Client: A phenylalanine on a strand of my target sits against two of my nanobody's binding loops. What does the surface around it want from a binder? The target is ribosomal protein S17 from Acrasis kona, or possibly one domain of it.

Target sequence: MTNQRTSLIGRTLNILYKNYRGVVEKRRITIMSTFEGKTEYHPTHQQFIKAHYHERNDTRDFAVDDIIQFEFEEE

Starting nanobody: QVQLVESGGGLVQPGRSLRLSCAASGYTIINSYLAWYRQAPGKQRELVASILLLSKINYADSVKGRFTISRDNGKNTVYLQMNSLKPEDTAVYYCNVNDRDYWGQGTQVTVSS

The predicted pose of the binder on its target:
């Protein structure tokens, strides 16, 4: 594979993520886009990652401020 | 072709300031992971400061309150403002984009009397 990356879009991260109930779990996500805004559980204006959530095989929004740790996955 | 070019290093006395710049060409730094690392002789390379996307900024404990990472998207450039420099800050400083994707060649910072 010879494509060079020009952004984080399409990169897979392994994150340690704190959900709205305070539960911390490791999650595998592939970044689809980013946006700023508010959600039901994040009432202050902040940045989010829209990503494919591999463990659930669906699309979720992750608040950047709730990511405790992350690692880039090998490609 | 992507290049990262660091500048702003040098020899300074303790307590002084330096501002490092990392100019990117062939790559737009928006939606990126941007980082500064340093490596002193005989030590492993360590993260100094990073920005994940727009808002997640992290600093090594040893530089908190003294160093500030920032960026200028219009100039496609990442900065490291280093205040109150100490001899233990002596190292080669490297600019990094997207973890494993792009690295600069490094700029030497030497803090000595």
């Amino acid at each position: 594979m010879t494509n060079q990356r020009t952004s984080l879009i399409g990169r897979t991260l392994n994150i340690l993520y704190k959900n709205y109930r305070g539960v911390v779990e490791k999650r595998r996500i592939t970044i689809m886009s980013t946006f700023e805004g508010k959600t039901e559980y994040h009432p202050t204006h902040q940045q989010f990652i829209k990503a494919h959530y591999h463990e659930r095989n669906d699309t979720r929004d992750f608040a950047v401020d709730d990511i405790i740790q992350f690692e880039f996955e090998e490609e | 072709q992507v290049q990262l070019v660091e500048s702003g290093g040098g020899l300074v006395q303790p307590g002084r300031s330096l501002r490092l710049s990392c100019a990117a060409s062939g790559y737009t730094i928006i939606n990126s992971y941007l980082a500064w690392y340093r490596q002193a002789p005989g030590k492993q390379r360590e993260l100094v400061a990073s920005i994940l996307l727009l808002s997640k900024i992290n600093y090594a404990d040893s530089v908190k309150g003294r160093f500030t990472i920032s960026r200028d998207n219009g100039k496609n450039t990442v900065y490291l403002q280093m205040n109150s420099l100490k001899p233990e800050d002596t190292a080669v400083y490297y600019c990094n984009v997207n973890d494993r994707d792009y690295w600069g060649q490094g700029t030497q910072v030497t803090v000595s009397s």

Consultant: That is target F70, numbering each chain sequentially rather than by an antibody scheme. All structures and mutation effects here are inferred from computer predictions, not measured. The binder's CDR1 and CDR2 loops cover a hydrophobic patch of target L8, I49, F70 and F72, while CDR3 lies along the more polar stretch from target R5 to R11. Each mutant is built on, and compared with, the best design so far, which we call the baseline.

Client: What does Y27→F/Y33→R/D101→F do to the binder?

Consultant: Y27 rests on target R5 and T6 and hydrogen-bonds to the T6 backbone, Y33 covers target L8, F70 and F72, and D101 touches target R5. The predicted effect is negative, and the binder has no reliable placement. Putting arginine on a hydrophobic patch may contribute, but the three mutations cannot be separated.

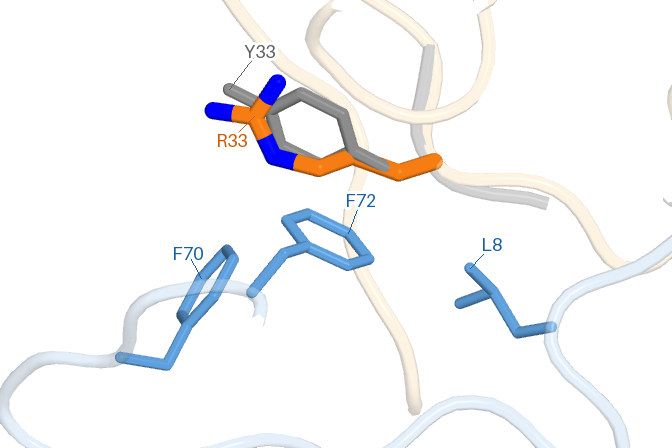
Y33→R is overlaid on the baseline pose near target L8, F70 and F72, with the old side chain gray, the new one orange and target residues blue. Dashes in these pictures mark polar contacts in a single prediction; the text follows the consensus of the predictions, so the two can differ.

Client: And N98→R/D99→M/R100→W?

Consultant: N98 touches target L8 and bonds through its backbone to target R11, D99 leans on target F72, and R100 grazes target E74. This is computed to be unfavorable. No clear binding mode emerges, perhaps because the bulkier CDR3 no longer fits.

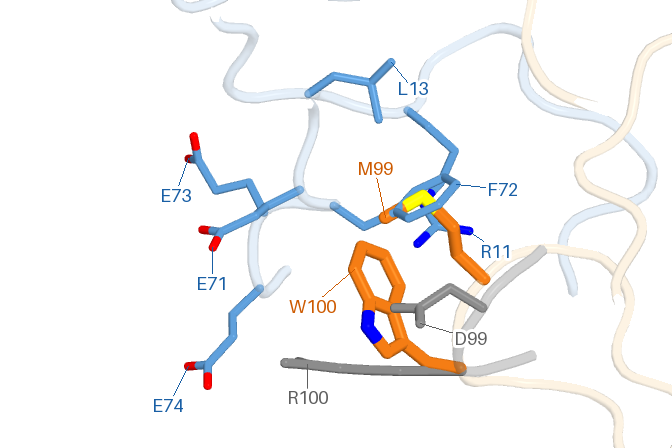
D99→M and R100→W are overlaid on the baseline pose near target R11, F72 and E74.

Client: How about L52→H/L54→S/Y102→W?

Consultant: L52 sits against target F70, L54 against target Q47, and Y102 hydrogen-bonds to the target's R5 backbone. The predicted effect is strongly negative, leaving the pose uncertain. Trading two leucines for polar residues plausibly weakens CDR2 packing.

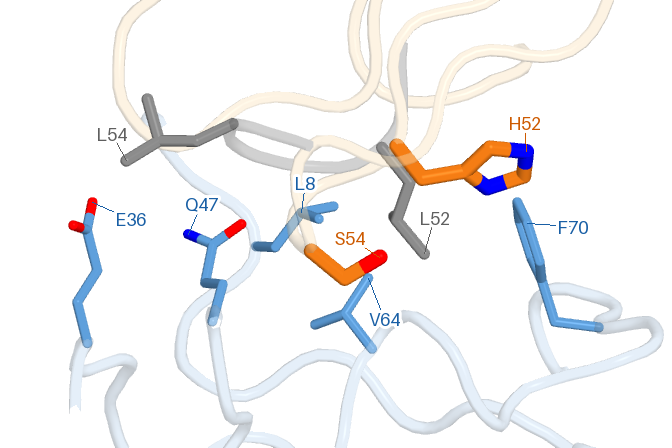
L52→H and L54→S are overlaid on the baseline pose near target Q47, V64 and F70.

Client: What happens with Y27→G/S55→D/K56→L?

Consultant: Y27 lies on target R5 and T6, S55 brushes target Q47, V64 and D65, and K56 hydrogen-bonds to the target's I67 backbone. The mutant is computed to be unfavorable, with no dependable pose. Glycine has no ring to pack and leucine cannot replace lysine's bond, so either loss could matter.

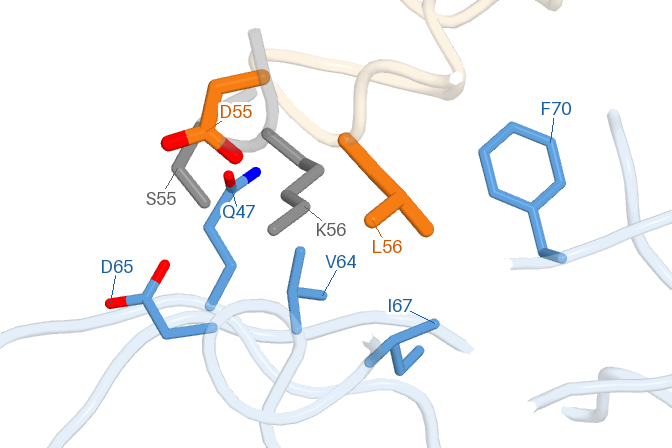
K56→L and S55→D appear with target Q47, V64, D65 and I67.

Client: And Y27→H/N31→P/S55→G?

Consultant: Only Y27 has substantial contacts, again with target R5 and T6. N31 skims target L8 and T34, and S55 is similarly peripheral. The predicted effect is negative, and the complex is poorly defined. Proline and glycine may alter the loop shapes.

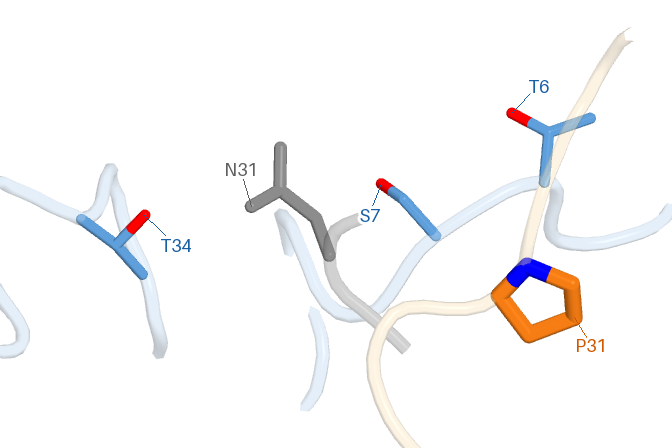
N31→P is overlaid on the baseline pose near target T6, S7 and T34.

Client: What about D101→N alone?

Consultant: D101 touches target R5. The predicted effect is neutral, so the starting design remains the baseline. Asparagine makes no lasting target contact, suggesting that the old one contributes little.

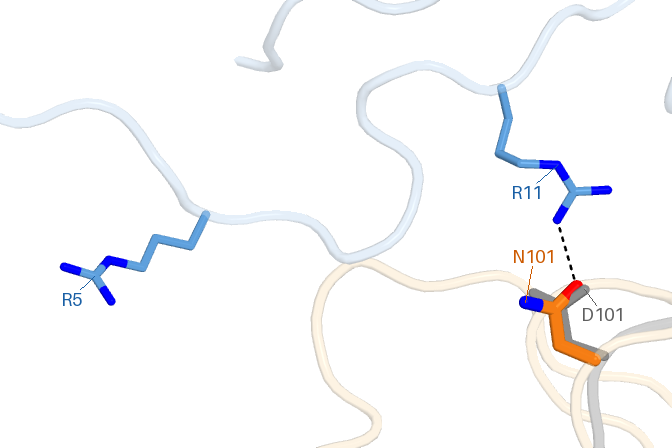
D101→N appears with target R5 and R11.

Client: And K56→R/N58→D/D101→N?

Consultant: K56 bonds to the target's I67 backbone, N58 has no consistent partner, and D101 touches target R5. This is computed to be strongly favorable, and all three mutations enter the baseline. R56 bonds to the backbones of target I67 and I68 and lies against V64 and F70. D58 only grazes target F70, and N101 has no stable contact. Elsewhere, binder V2 meets target T6, while binder N98 and R100 gain bonds to the target backbone at T6 and R5, respectively. Arginine seems the likeliest contributor, since its flat, branched tip can both pack and donate several hydrogen bonds, but its effect is not isolated.

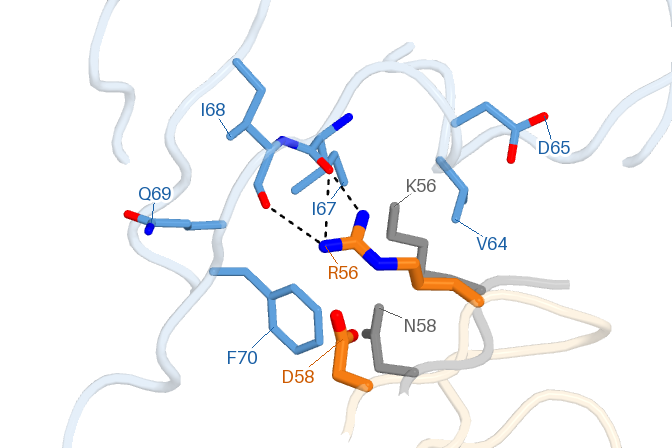
K56→R and N58→D appear with target V64, I67, I68 and F70.

Client: What does Y33→W/N98→R/R100→Q do?

Consultant: Y33 now covers target F70 and F72, and N98 contacts target T6, S7, L8 and R11. R100 lies along target R5 to S7 and forms a salt bridge with target E75, close to the positive charge of target R11. The predicted effect is strongly negative, with no trustworthy pose. Crowding by the larger residues at 33 and 98 is one possibility.

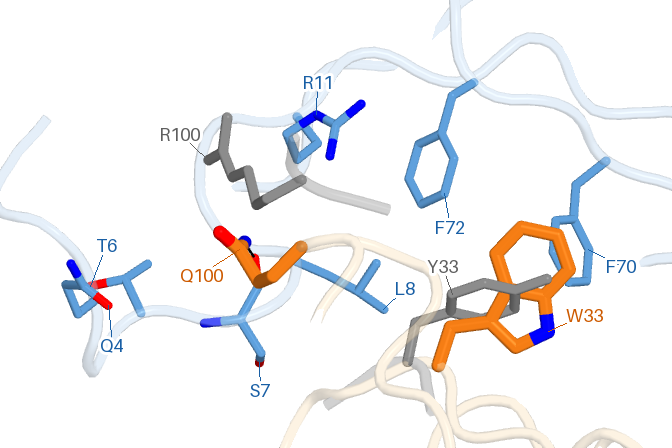
R100→Q and Y33→W appear with target S7, R11, F70 and F72.

Client: How about R100→Y?

Consultant: R100 bonds to the backbones of target R5 and S7 and pairs with E75, but also presses against the like-charged target R11. The predicted effect is positive, and Y100 joins the baseline. Tyrosine packs along target R5, T6, S7 and R11, hydrogen-bonding to R5 and the S7 backbone, while binder V2 gains contact with target Q4. The ring probably fills this spot without repelling R11, outweighing the lost salt bridge.

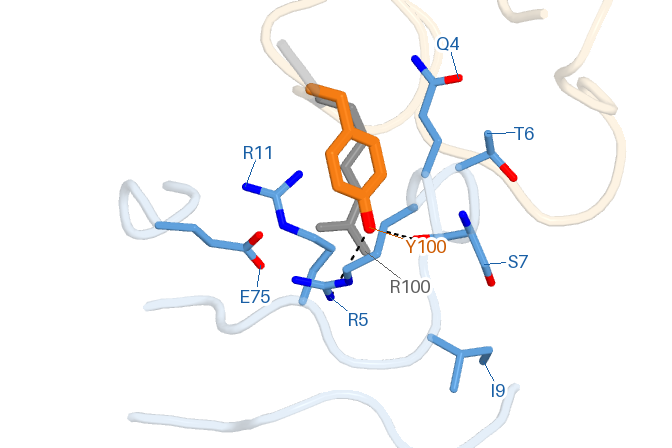
R100→Y appears with target R5, T6, S7, R11 and E75.

Client: And Y100→K?

Consultant: That removes the ring from target R5, T6, S7 and R11. It is computed to be about neutral, so Y100 stays. Lysine forms a salt bridge with target E74. Binder Y27 and N31 gain bonds to target S7 and R5, respectively, while binder V2 and N98 lose some contacts. A positive charge thus seems acceptable here, perhaps when it finds an acidic partner without crowding target R11.

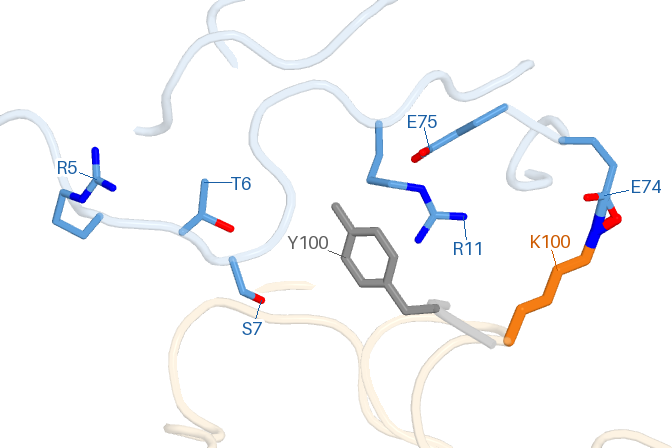
Y100→K appears with target R5, R11, E74 and E75.

Client: What about D99→F/Y100→Q/Y102→T?

Consultant: D99 holds target R11 through a salt bridge and a backbone hydrogen bond, and touches target F72. Y100 and Y102 line the target's Q4 to S7 loop. The combination is computed to be strongly unfavorable. Its placement is unresolved, plausibly because CDR3 loses a charge pair and both tyrosines together.

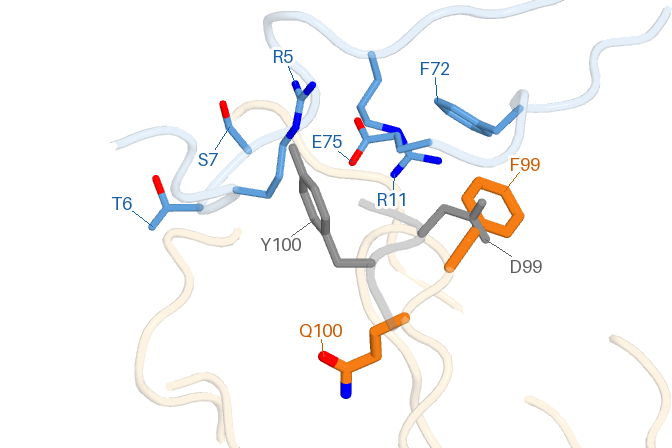
Y100→Q and D99→F appear with target R5, S7, R11 and F72.

Client: And Y102→E by itself?

Consultant: Y102 rests on target Q4 and bonds to the R5 backbone. The predicted effect is negative. Glutamate merely brushes target T2 through R5, and binder Y100 loses its packing against target T6 and S7. The ring at 102 may help keep this target loop seated against CDR3.

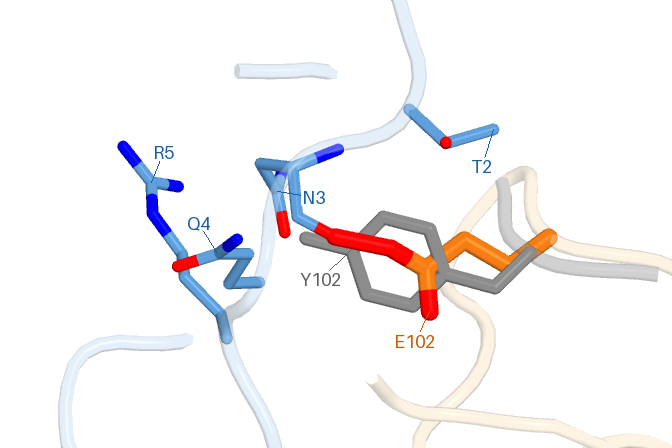
Y102→E appears with target T2, N3, Q4 and R5.

Client: What does L54→I do?

Consultant: L54 lies against target E36 and Q47, and its backbone bonds to Q47. The swap is computed to be strongly unfavorable. Isoleucine keeps those contacts, so they do not explain the result. Farther away, binder N98 and Y100 lose packing on target S7, and binder D99 loses its backbone bond to target R11. Branching nearer the backbone might shift how the whole binder sits.

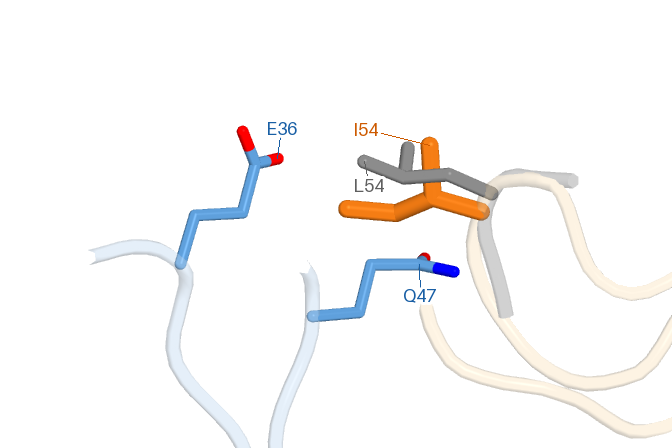
L54→I appears with target E36 and Q47.

Client: How about N31→Q/Y33→L/L54→K?

Consultant: N31 skims target L8 and T34, Y33 covers target F70 and F72, and L54 meets target E36 and Q47. The predicted effect is strongly negative. Q31 gains hydrogen bonds with target L8 and T34, L33 still touches both phenylalanines, and K54 forms a salt bridge with target E36. However, the Q47 contacts at binder position 54 disappear, and binder D99 loses its hold on target R11. The new polar contacts apparently fail to repay those losses.

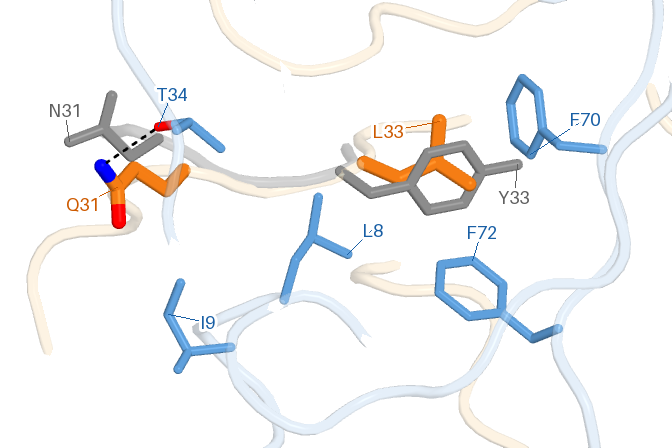
Y33→L and N31→Q appear with target L8, T34, F70 and F72.

Client: And L53→Q/L54→N/R56→V?

Consultant: L53 nestles among target L8, T34 and I49, L54 meets target E36 and Q47, and R56 bonds to the target backbone at V64, I67 and I68. This is computed to be strongly unfavorable, and no convincing pose emerges. It probably sacrifices both hydrophobic packing and arginine's bonds.

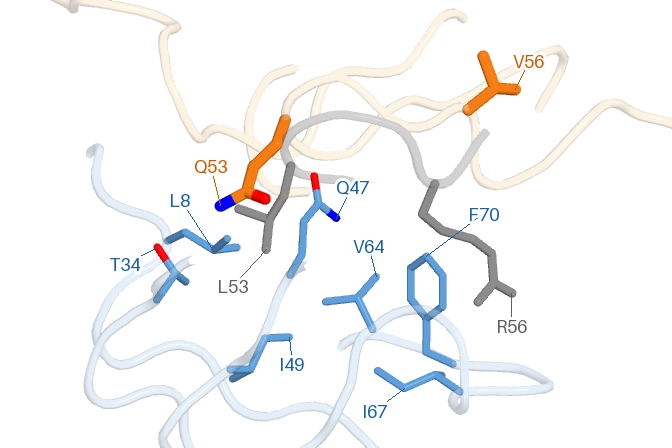
L53→Q and R56→V are overlaid on the baseline pose near target L8, I49, V64 and I67.

Client: What about Y27→D?

Consultant: Y27 rests on target T6. The predicted effect is strongly negative. Aspartate hydrogen-bonds to T6, but binder D99 loses its bonds to target R11, and binder Y100 its packing on target S7. The ring may support the neighboring CDR3 in a way that a small charged group cannot.

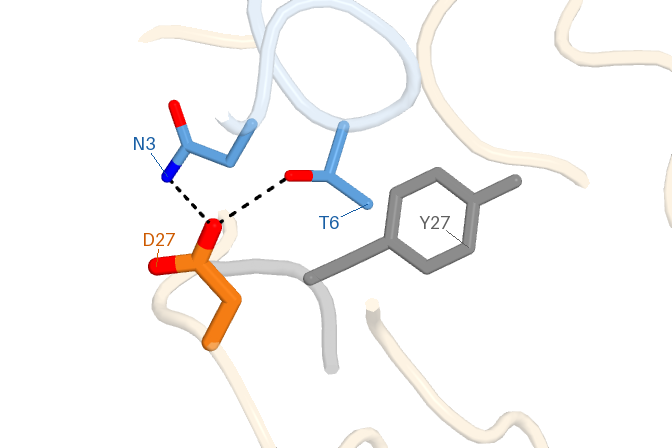
Y27→D appears with target N3 and T6.

Client: And L53→V/R56→K/Y100→T?

Consultant: L53 contacts target L8, T34 and I49, R56 grips the target backbone around I67, and Y100 lines target R5 to S7 and R11. Together these mutations are computed to be strongly unfavorable, with the binding mode uncertain. Each replacement is smaller and may fall short of its old partners.

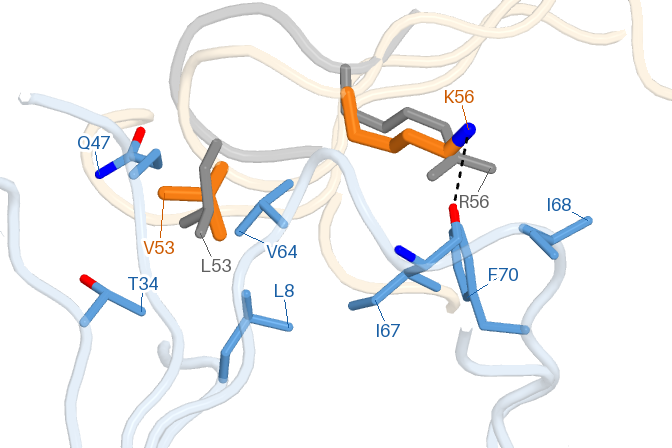
R56→K and L53→V appear with target L8, T34, I67 and I68.

Client: What happens with Y33→K/L52→F/R56→L?

Consultant: All three original residues touch target F70. Y33 also reaches target F72, and L52 and R56 reach target V64. The predicted effect is strongly negative. There is no reliable pose to inspect, but disrupted packing around F70 is a reasonable guess.

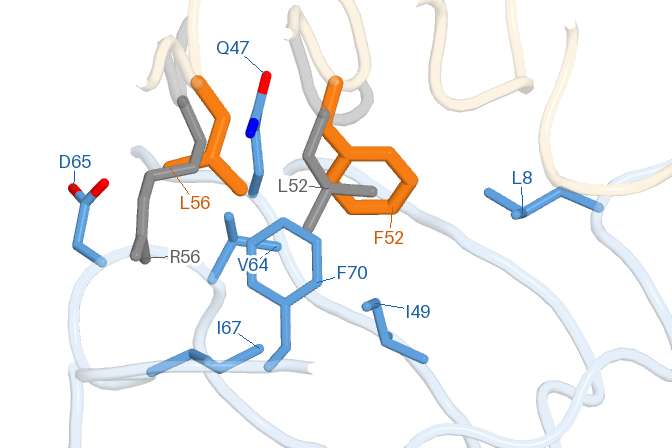
R56→L and L52→F are overlaid on the baseline pose near target V64, I67 and F70.

Client: And R56→P?

Consultant: R56 bonds to the backbones of target V64, I67 and I68 while lying against V64 and F70. Proline is computed to be strongly unfavorable, and the binder cannot be placed with confidence. It cannot donate those hydrogen bonds and may also distort the binder's backbone.

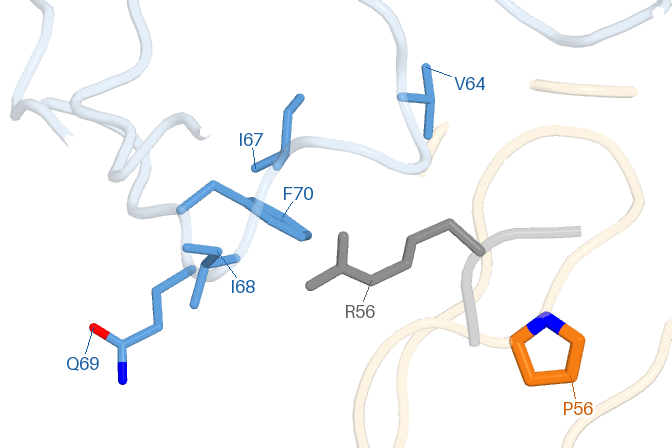
R56→P is overlaid on the baseline pose near target V64, I67, I68 and F70.

Client: Which design comes out best overall?

Consultant: The one carrying K56→R/N58→D/R100→Y/D101→N. Relative to the start, the predicted effect is strongly positive, and its interface is modelled with confidence.

Final sequence: QVQLVESGGGLVQPGRSLRLSCAASGYTIINSYLAWYRQAPGKQRELVASILLLSRIDYADSVKGRFTISRDNGKNTVYLQMNSLKPEDTAVYYCNVNDYNYWGQGTQVTVSS

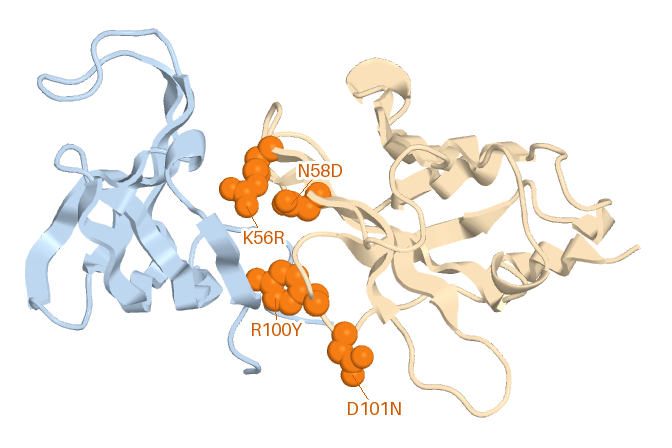
The final complex shows the target in pale blue and the binder in pale orange, with side chains that differ from the start as orange spheres.

Client: So what does this target want from a binder?

Consultant: The predictions favor a hydrophobic center flanked by hydrogen bonds to the target's backbone. Binder Y33, L52 and L53 cover the patch formed by target L8, I49, V64, F70 and F72, although those binder positions change only in combinations. Beside them, the favored residues are arginine at 56, reaching the target backbone around I67, and leucine at 54, against target E36 and Q47.

Along the target's Q4 to R11 stretch, the predictions favor tyrosines at binder 27 and 102, with N98 bonding to the target and D99 pairing with target R11. At binder 100, tyrosine is preferred to arginine, and lysine does about as well as tyrosine. Binder 58 and 101 make little direct contact.

They argue against acidic residues at binder 27 or 102, isoleucine at 54, proline at 56, and combinations that make the hydrophobic center polar. A new hydrogen bond or salt bridge is not expected to help when it costs established packing or loosens CDR3's hold on target R11.